Student: The target is a DUF6894 domain-containing protein from Alphaproteobacteria: MPRYYFDIDDIEKRPDDEGEELEGLNAARIHAVTLSGELLKNFPDRFWSVGQWNVSCRDETGLILFVLHFFAQEAPAMGIPRGQAHERP

The starting nanobody, numbered sequentially along its chain, is: QVQLQESGGGLVQAGGSLRLSCAASGNSIRGFLVGWYRQAPGKEREFVAGIYRGYTMYADSVKGRFTISRDNAKNTVYLQMNSLKPEDTAVYYCAAFDIRSAEYYWGQGTQVTVSS

Here is the predicted structure of the unmutated complex.
């Protein structure tokens, strides 16, 4: 079976040097989604602290096959101090 | 199927250290997301630390004091707890999540008591 590597990148890059044998690319996609879902579920406060993190999938040759991006962006009104906002109608 | 057995709990004075072990049997947990959780009396169970491959995760309350690690040859995950505080008193549970099946396996817990 092909081997796939799932790298988790948040503030610090943490490569997967062990990998997982899976039946093919579709299995690797599902694996990445399932892993990501469980990480988000366990770390909801961490997600808001970091603001962005990714799960990348590489093959045995090191080629990146896909990246899952997870991020949040506050609305401009939430982050704009009073007196800097555009004039409202 | 996987069975998890925690060990290493006990009574320790504040500032002391303990090492918890989560030994797995029945199947390998090498590819699982493994975590430590704790529950103090009258409180909800809370996440403490987790490990997936080389990726480690810690609750803010234990960061810098606790270290999660694993030994694949022994099919075991460890939680080294240093600089223990009375508020660390809880039953500590090991949980392993099999990403392939989306199933959780839980241990029965080990008591950690930190006296002042």
């Amino acid at each position: 079976m092909p081997r796939y590597y799932f790298d988790i990148d948040d503030i610090e890059k943490r490569p997967d040097d062990e990998g997982e044998e899976l039946e093919g690319l579709n299995a690797a996609r599902i694996h990445a989604v399932t892993l990501s879902g469980e990480l988000l579920k366990n770390f909801p406060d961490r997600f808001w602290s970091v603001g962005q993190w990714n799960v990348s999938c590489r093959d045995e040759t090191g080629l990146i096959l896909f990246v899952l991006h997870f991020f949040a962006q506050e609305a401009p009104a939430m982050g704009i101090p009073r007196g800097q906002a555009h004039e409202r109608p | 199927q996987v069975q998890l057995q925690e060990s290493g709990g006990g009574l320790v004075q504040a500032g002391g250290s303990l090492r918890l072990s989560c030994a797995a049997s029945g199947n390998s947990i090498r590819g699982f997301l493994v975590g430590w959780y704790r529950q103090a009396p009258g409180k909800e169970r809370e996440f403490v630390a987790g490990i997936y491959r080389g990726y480690t995760m810690y609750a803010d309350s234990v960061k810098g004091r606790f270290t999660i690690s694993r030994d694949n040859a022994k099919n075991t995950v460890y939680l080294q707890m240093n600089s223990l505080k009375p508020e660390d008193t809880a039953v500590y549970y090991c949980a392993a999540f099999d990403i392939r099946s989306a199933e959780y396996y839980w241990g029965q817990g080990t008591q950690v008591t930190v006296s002042s």

Tutor: Every structure and outcome here comes from computation, not measurement.

Student: Does binding rise after the binder replacements T56->Q + F97->I?

Tutor: No, it is predicted to stay flat, so the starting design remains the incumbent. Position 56 in CDR2 only grazes target R14 either way. In CDR3, F97 packs against T34 and E38 on a target helix, while isoleucine keeps only E38. Binder L33 and I99 gain packing as R100 loses contacts, so the changes may offset each other.

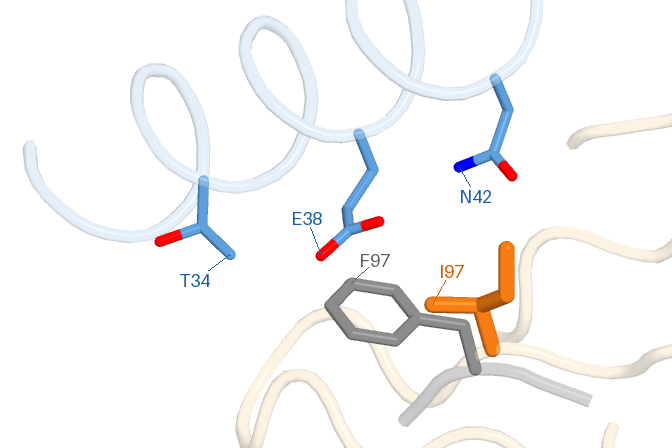
F97->I near target T34, E38 and N42, with the old side chain gray, the new one orange and target residues blue. Dashes in these pictures mark polar contacts in a single prediction; some don't hold up in repeat predictions, and the text doesn't count them.

Student: Y52->L + Y55->E: good idea or bad idea for binding?

Tutor: Bad idea; predicted binding drops sharply. In CDR2, Y52 packs against target I8 and L35, while Y55 rests on I8, D10 and R14 and hydrogen-bonds to D10. The variant cannot be placed reliably. Losing both rings and bringing a negative charge near D10 could each contribute.

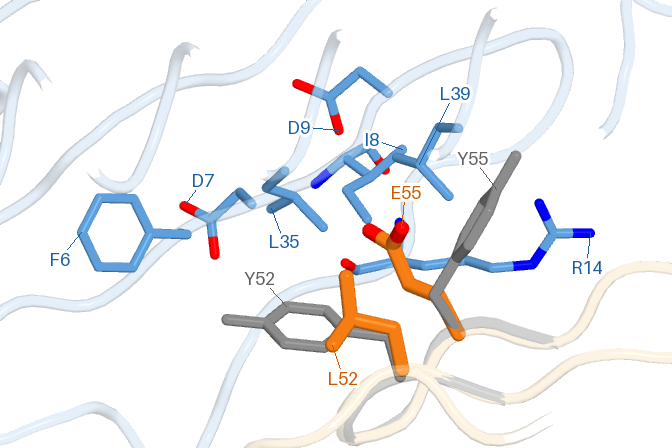
Y52->L + Y55->E laid onto the earlier pose, near target I8, R14, L35 and L39.

Student: For R30->Y + F97->D, which way does binding change?

Tutor: Steeply downward in the prediction, with no dependable pose. R30 in CDR1 loses the charge behind its salt bridge to target E18, and an acid replaces the ring beside target E38. Both look unfavorable, but their effects cannot be separated.

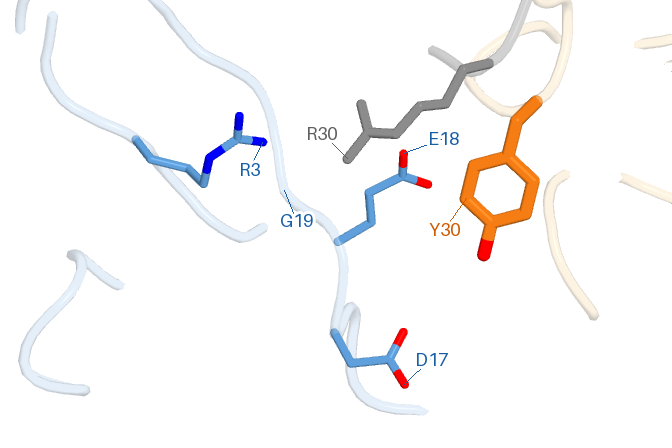
R30->Y near target D17, E18 and G19.

Student: With R53->K, would the complex be more or less stable?

Tutor: About equally stable, as modelled, so the incumbent stays. R53 in CDR2 forms salt bridges with D16, E18 and E20 in a target loop and hydrogen-bonds to the G19 backbone. Lysine keeps the bridges to D16 and E20, suggesting that positive charge matters more than arginine's exact shape.

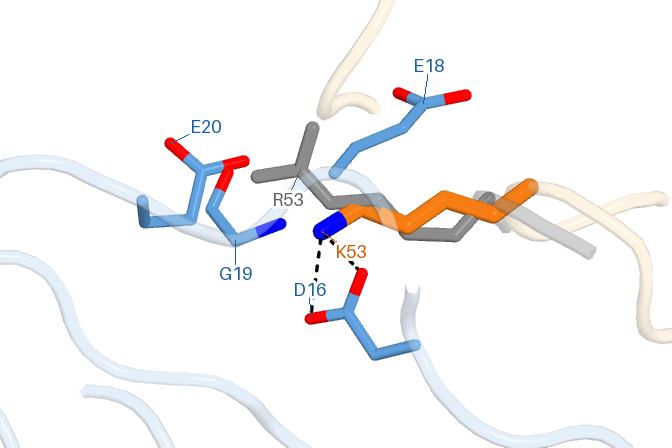
R53->K beside target D16, E18, G19 and E20.

Student: Suppose the incumbent acquires F97->P. Where does binding move?

Tutor: Far downward, the prediction says, and the pose becomes uncertain. Proline removes the ring lying against target T34 and E38, and its constrained backbone may also distort CDR3.

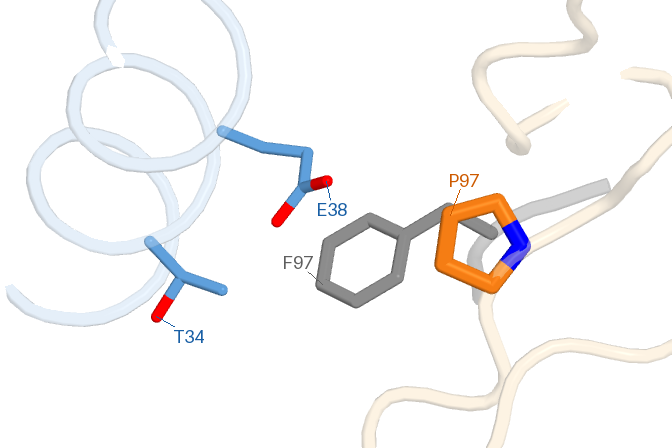
F97->P laid onto the earlier pose, near target T34 and E38.

Student: Does binding rise after T56->S?

Tutor: No, computed binding stays flat, and threonine is kept. It only brushes target R14, and serine makes no consistent contact, so there seems to be little to lose here.

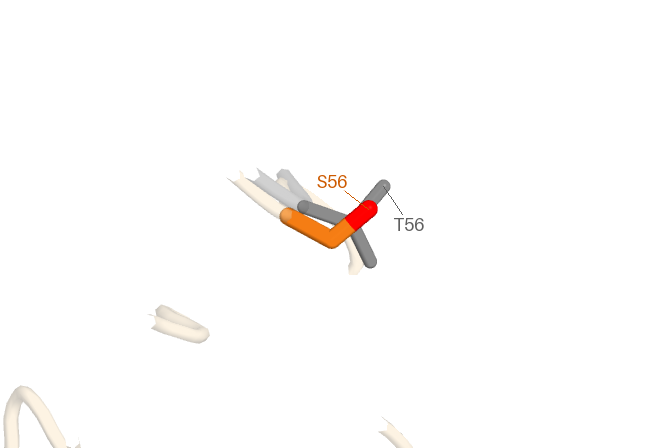
T56->S, with no target residue close enough to draw.

Student: Is F97->N a good idea?

Tutor: No, predicted binding drops, and no convincing pose emerges. A small polar amide probably cannot replace the ring's nonpolar packing against target T34 and E38.

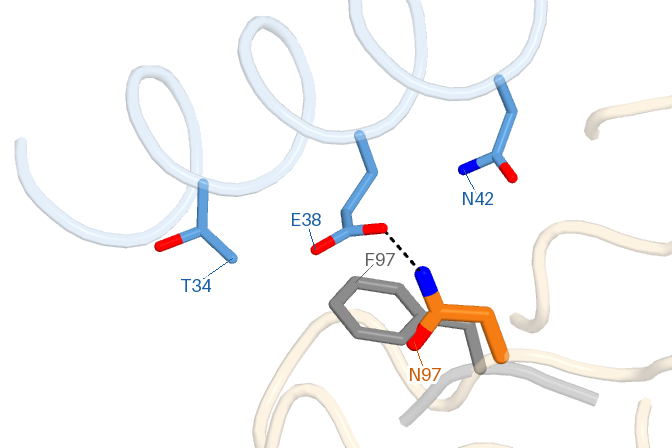
F97->N near target T34, E38 and N42.

Student: Which direction does binding take with Y55->L?

Tutor: Downward: it is predicted to deteriorate, with the binder's placement unclear. Leucine is hydrophobic, but it lacks both the flat ring that lies on target I8 and the hydroxyl that can bond to D10. Hydrophobicity alone seems insufficient.

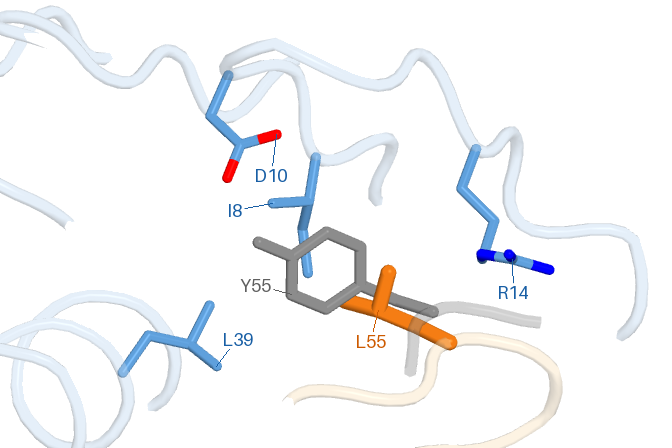
Y55->L near target I8, D10, R14 and L39.

Student: Would R53->N + F97->W make the complex more or less stable?

Tutor: Less stable, as computed, and without a trustworthy pose. Asparagine removes the charge facing target D16, E18 and E20, while tryptophan may be too bulky against T34 and E38. Either could be responsible.

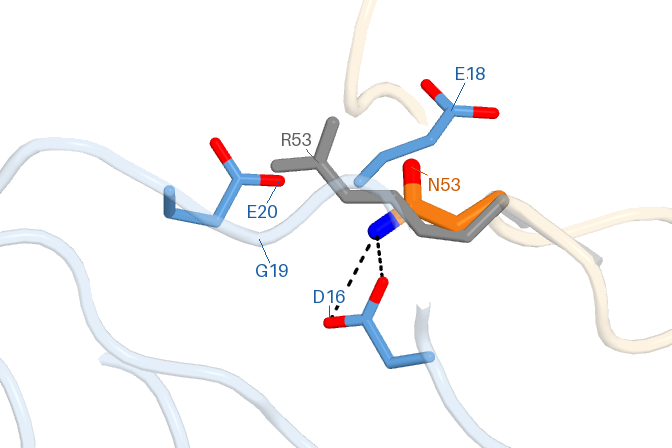
R53->N near target D16, E18, G19 and E20.

Student: If the incumbent acquires R100->Q + Y104->R, where does binding go?

Tutor: Upward, in the prediction, and this becomes the incumbent. Both sit in CDR3. R100 gives up a salt bridge to target E20 and a hydrogen bond to the E21 backbone, leaving glutamine in light contact with E20, L22 and H31. At 104, tyrosine's packing and hydrogen bond with target E38 give way to a salt bridge, despite the positive target K41 nearby. That bridge may help, but neither replacement is tested alone.

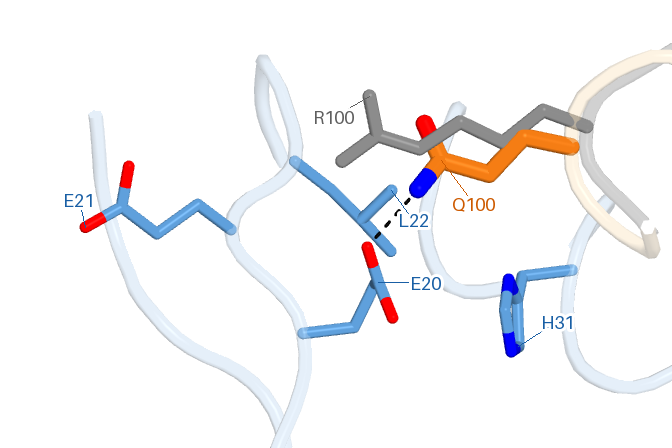
R100->Q near target E20, E21, L22 and H31.

Student: Does binding rise after L33->V?

Tutor: Yes, it is predicted to rise, so valine joins Q100 and R104 in the incumbent. This CDR1 position packs against target E38 and L39 before and after. However, binder Y55 now also packs against L39 and hydrogen-bonds to target W53. The shorter side chain may let the surfaces settle closer, although binder D60 also approaches the like-charged target D45.

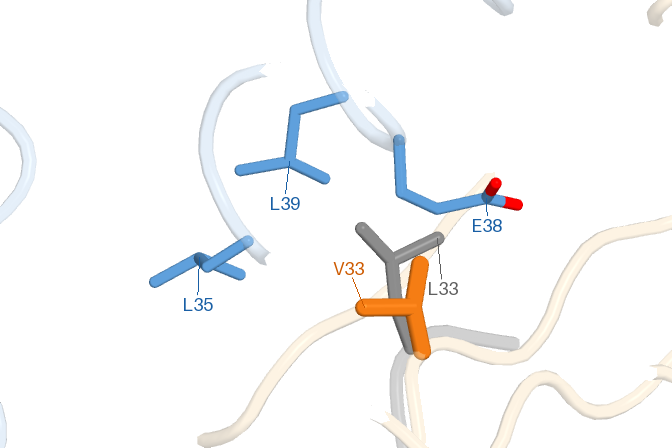
L33->V beside target L35, E38 and L39.

Student: M57->W + F97->M: good idea or bad?

Tutor: Bad; modelled affinity falls a long way. In CDR2, M57 packs against target F43, and tryptophan adds L39 and R46. Methionine at 97 keeps E38 but loses T34. Binder Y55 also lets go of target D10, and framework F47 of target N42, so the new packing may come at the expense of the surrounding fit.

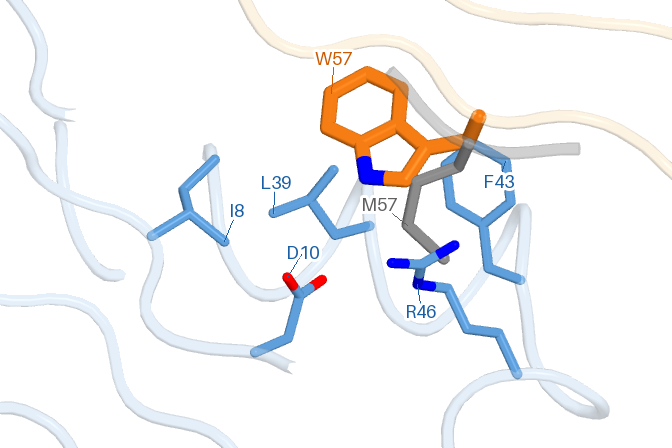
M57->W near target L39, F43 and R46.

Student: For M57->W alone, which way does binding change?

Tutor: Downward in the prediction, though less than with the pair. Tryptophan keeps target F43 and reaches L39, but binder V33 loses L39. The large ring may be displacing a useful contact.

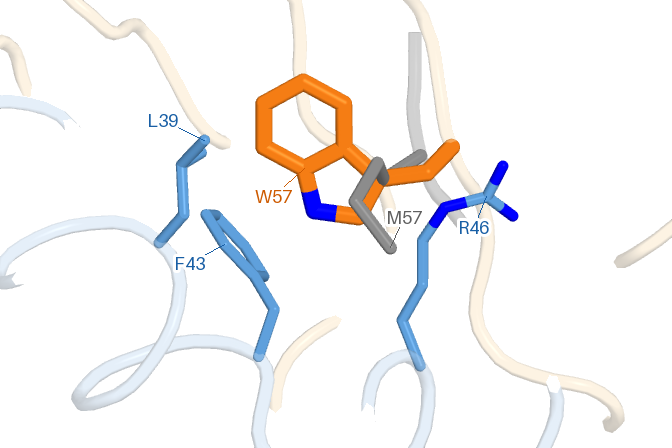
M57->W beside target L39, F43 and R46.

Student: Would R53->K make the present incumbent's complex more or less stable?

Tutor: About equally stable again, as predicted, and arginine stays. Lysine loses the salt bridge to target E18 but retains those to D16 and E20, along with the G19 backbone bond. Either positive side chain appears to suit this acidic loop.

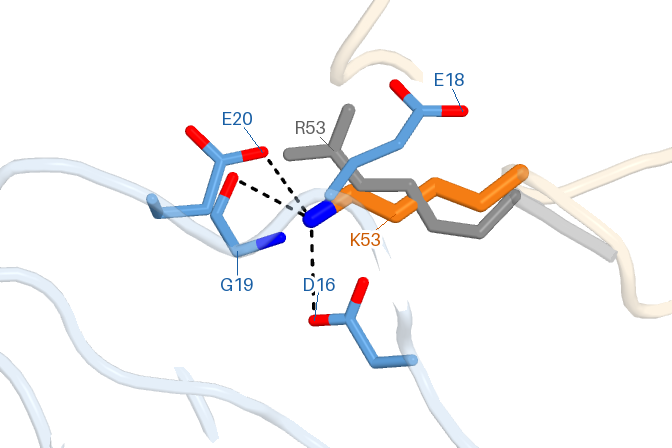
R53->K facing target D16, E18, G19 and E20.

Student: Suppose the incumbent acquires M57->W + I99->L. Where does binding move?

Tutor: Far downward, by the prediction. Tryptophan again gains target L39 while binder V33 loses it, and binder Y55 loses its bond to target W53. In CDR3, leucine packs against target H31, T34 and L35 just as isoleucine does. The fall exceeds that for M57->W alone, suggesting that leucine adds a cost here, though its own contacts do not show why.

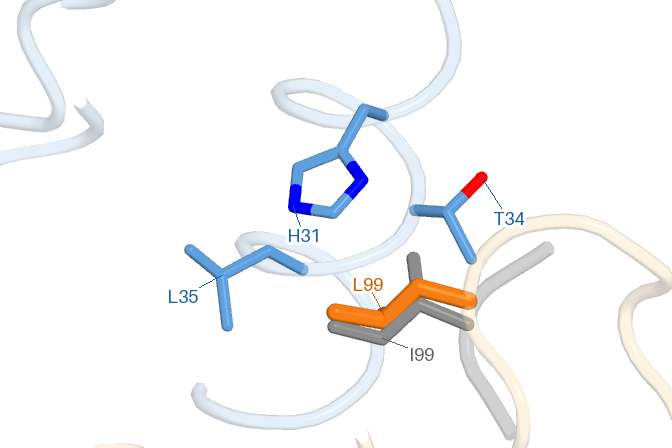
I99->L beside target H31, T34 and L35.

Student: Does binding rise after Y55->N?

Tutor: No, it is predicted to fall sharply. Tyrosine packs against target I8, D10 and L39 and hydrogen-bonds to D10 and W53, whereas asparagine keeps only I8. It is polar but probably too short. Together with the leucine trial, this suggests the site wants both a ring and a far-reaching polar group.

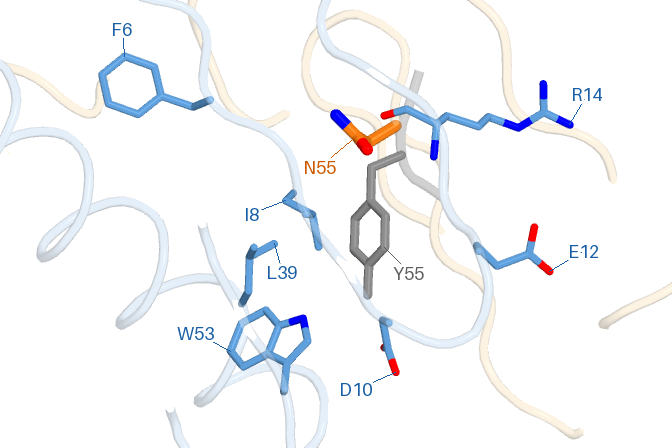
Y55->N near target I8, D10, L39 and W53.

Student: Is F97->M alone a good idea?

Tutor: No, computed affinity drops steeply. Methionine keeps target E38 but loses T34, and binder Q100 loses a hydrogen bond it makes to target E20 in the incumbent. A flexible chain may support CDR3 less well than a ring. Losing T34 is unlikely to explain everything, since the earlier pair containing F97->I loses it too and holds level.

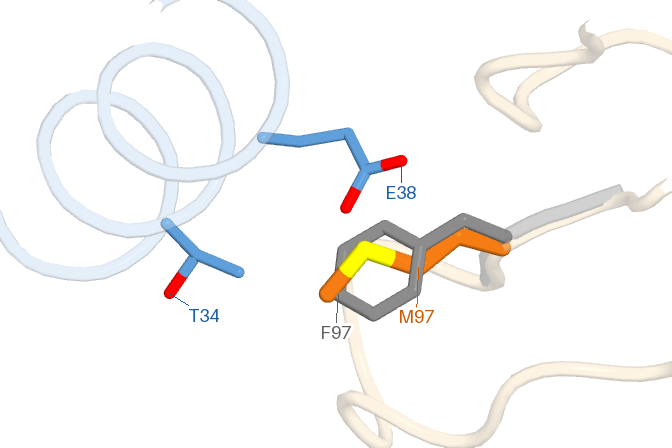
F97->M beside target T34 and E38.

Student: Which direction does binding take with G31->W?

Tutor: Strongly downward, as modelled. Glycine in CDR1 only skims target E20, while tryptophan packs against it. That added contact does not explain the fall; perhaps the ring crowds the acidic loop, or CDR1 needs glycine's flexibility.

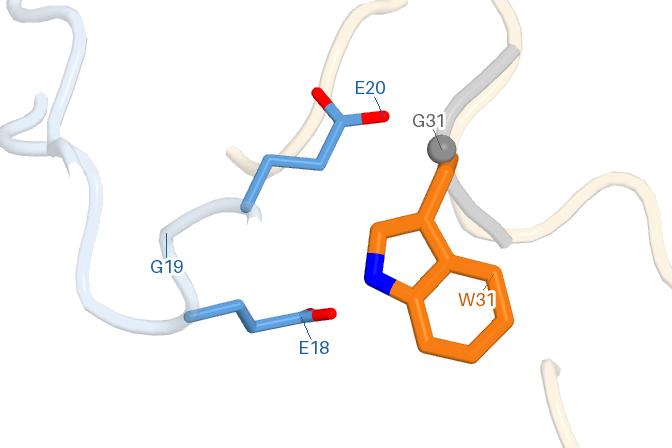
G31->W near target E18, G19 and E20.

Student: Which design is best overall?

Tutor: The one carrying L33->V + R100->Q + Y104->R. It is predicted to bind far better than the start, with moderate confidence in its interface.

Its sequence is: QVQLQESGGGLVQAGGSLRLSCAASGNSIRGFVVGWYRQAPGKEREFVAGIYRGYTMYADSVKGRFTISRDNAKNTVYLQMNSLKPEDTAVYYCAAFDIQSAERYWGQGTQVTVSS

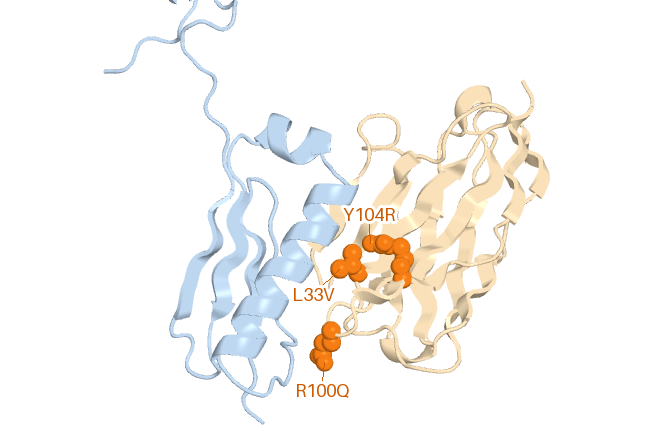
The final complex, with the target pale blue, the binder pale orange and side chains that differ from the start as orange spheres.

Student: What does this target want from a binder?

Tutor: The predictions favor positive charge facing the target's acidic loop of D16, E18 and E20. Arginine or lysine serves at binder position 53, and binder R30 and R70 also pair with E18, though their separate worth is untested.

They favor tyrosine at binder 55, packing against target I8 and L39 and bonding to D10 and W53. Along the target helix from H31 to L39, they favor a close, largely nonpolar fit from binder V33, Y52, F97 and I99, with M57 on nearby target F43. Binder Q100 and R104 are favored as a pair, meeting target E20 and E38, while position 56 seems tolerant.

They argue against tryptophan at binder 31 or 57, leucine or asparagine at 55, and proline, asparagine or methionine at 97. Acids facing target D10 or E38 are also suspect, although they appear only in paired replacements. Extra bulk can add a contact and still weaken predicted binding.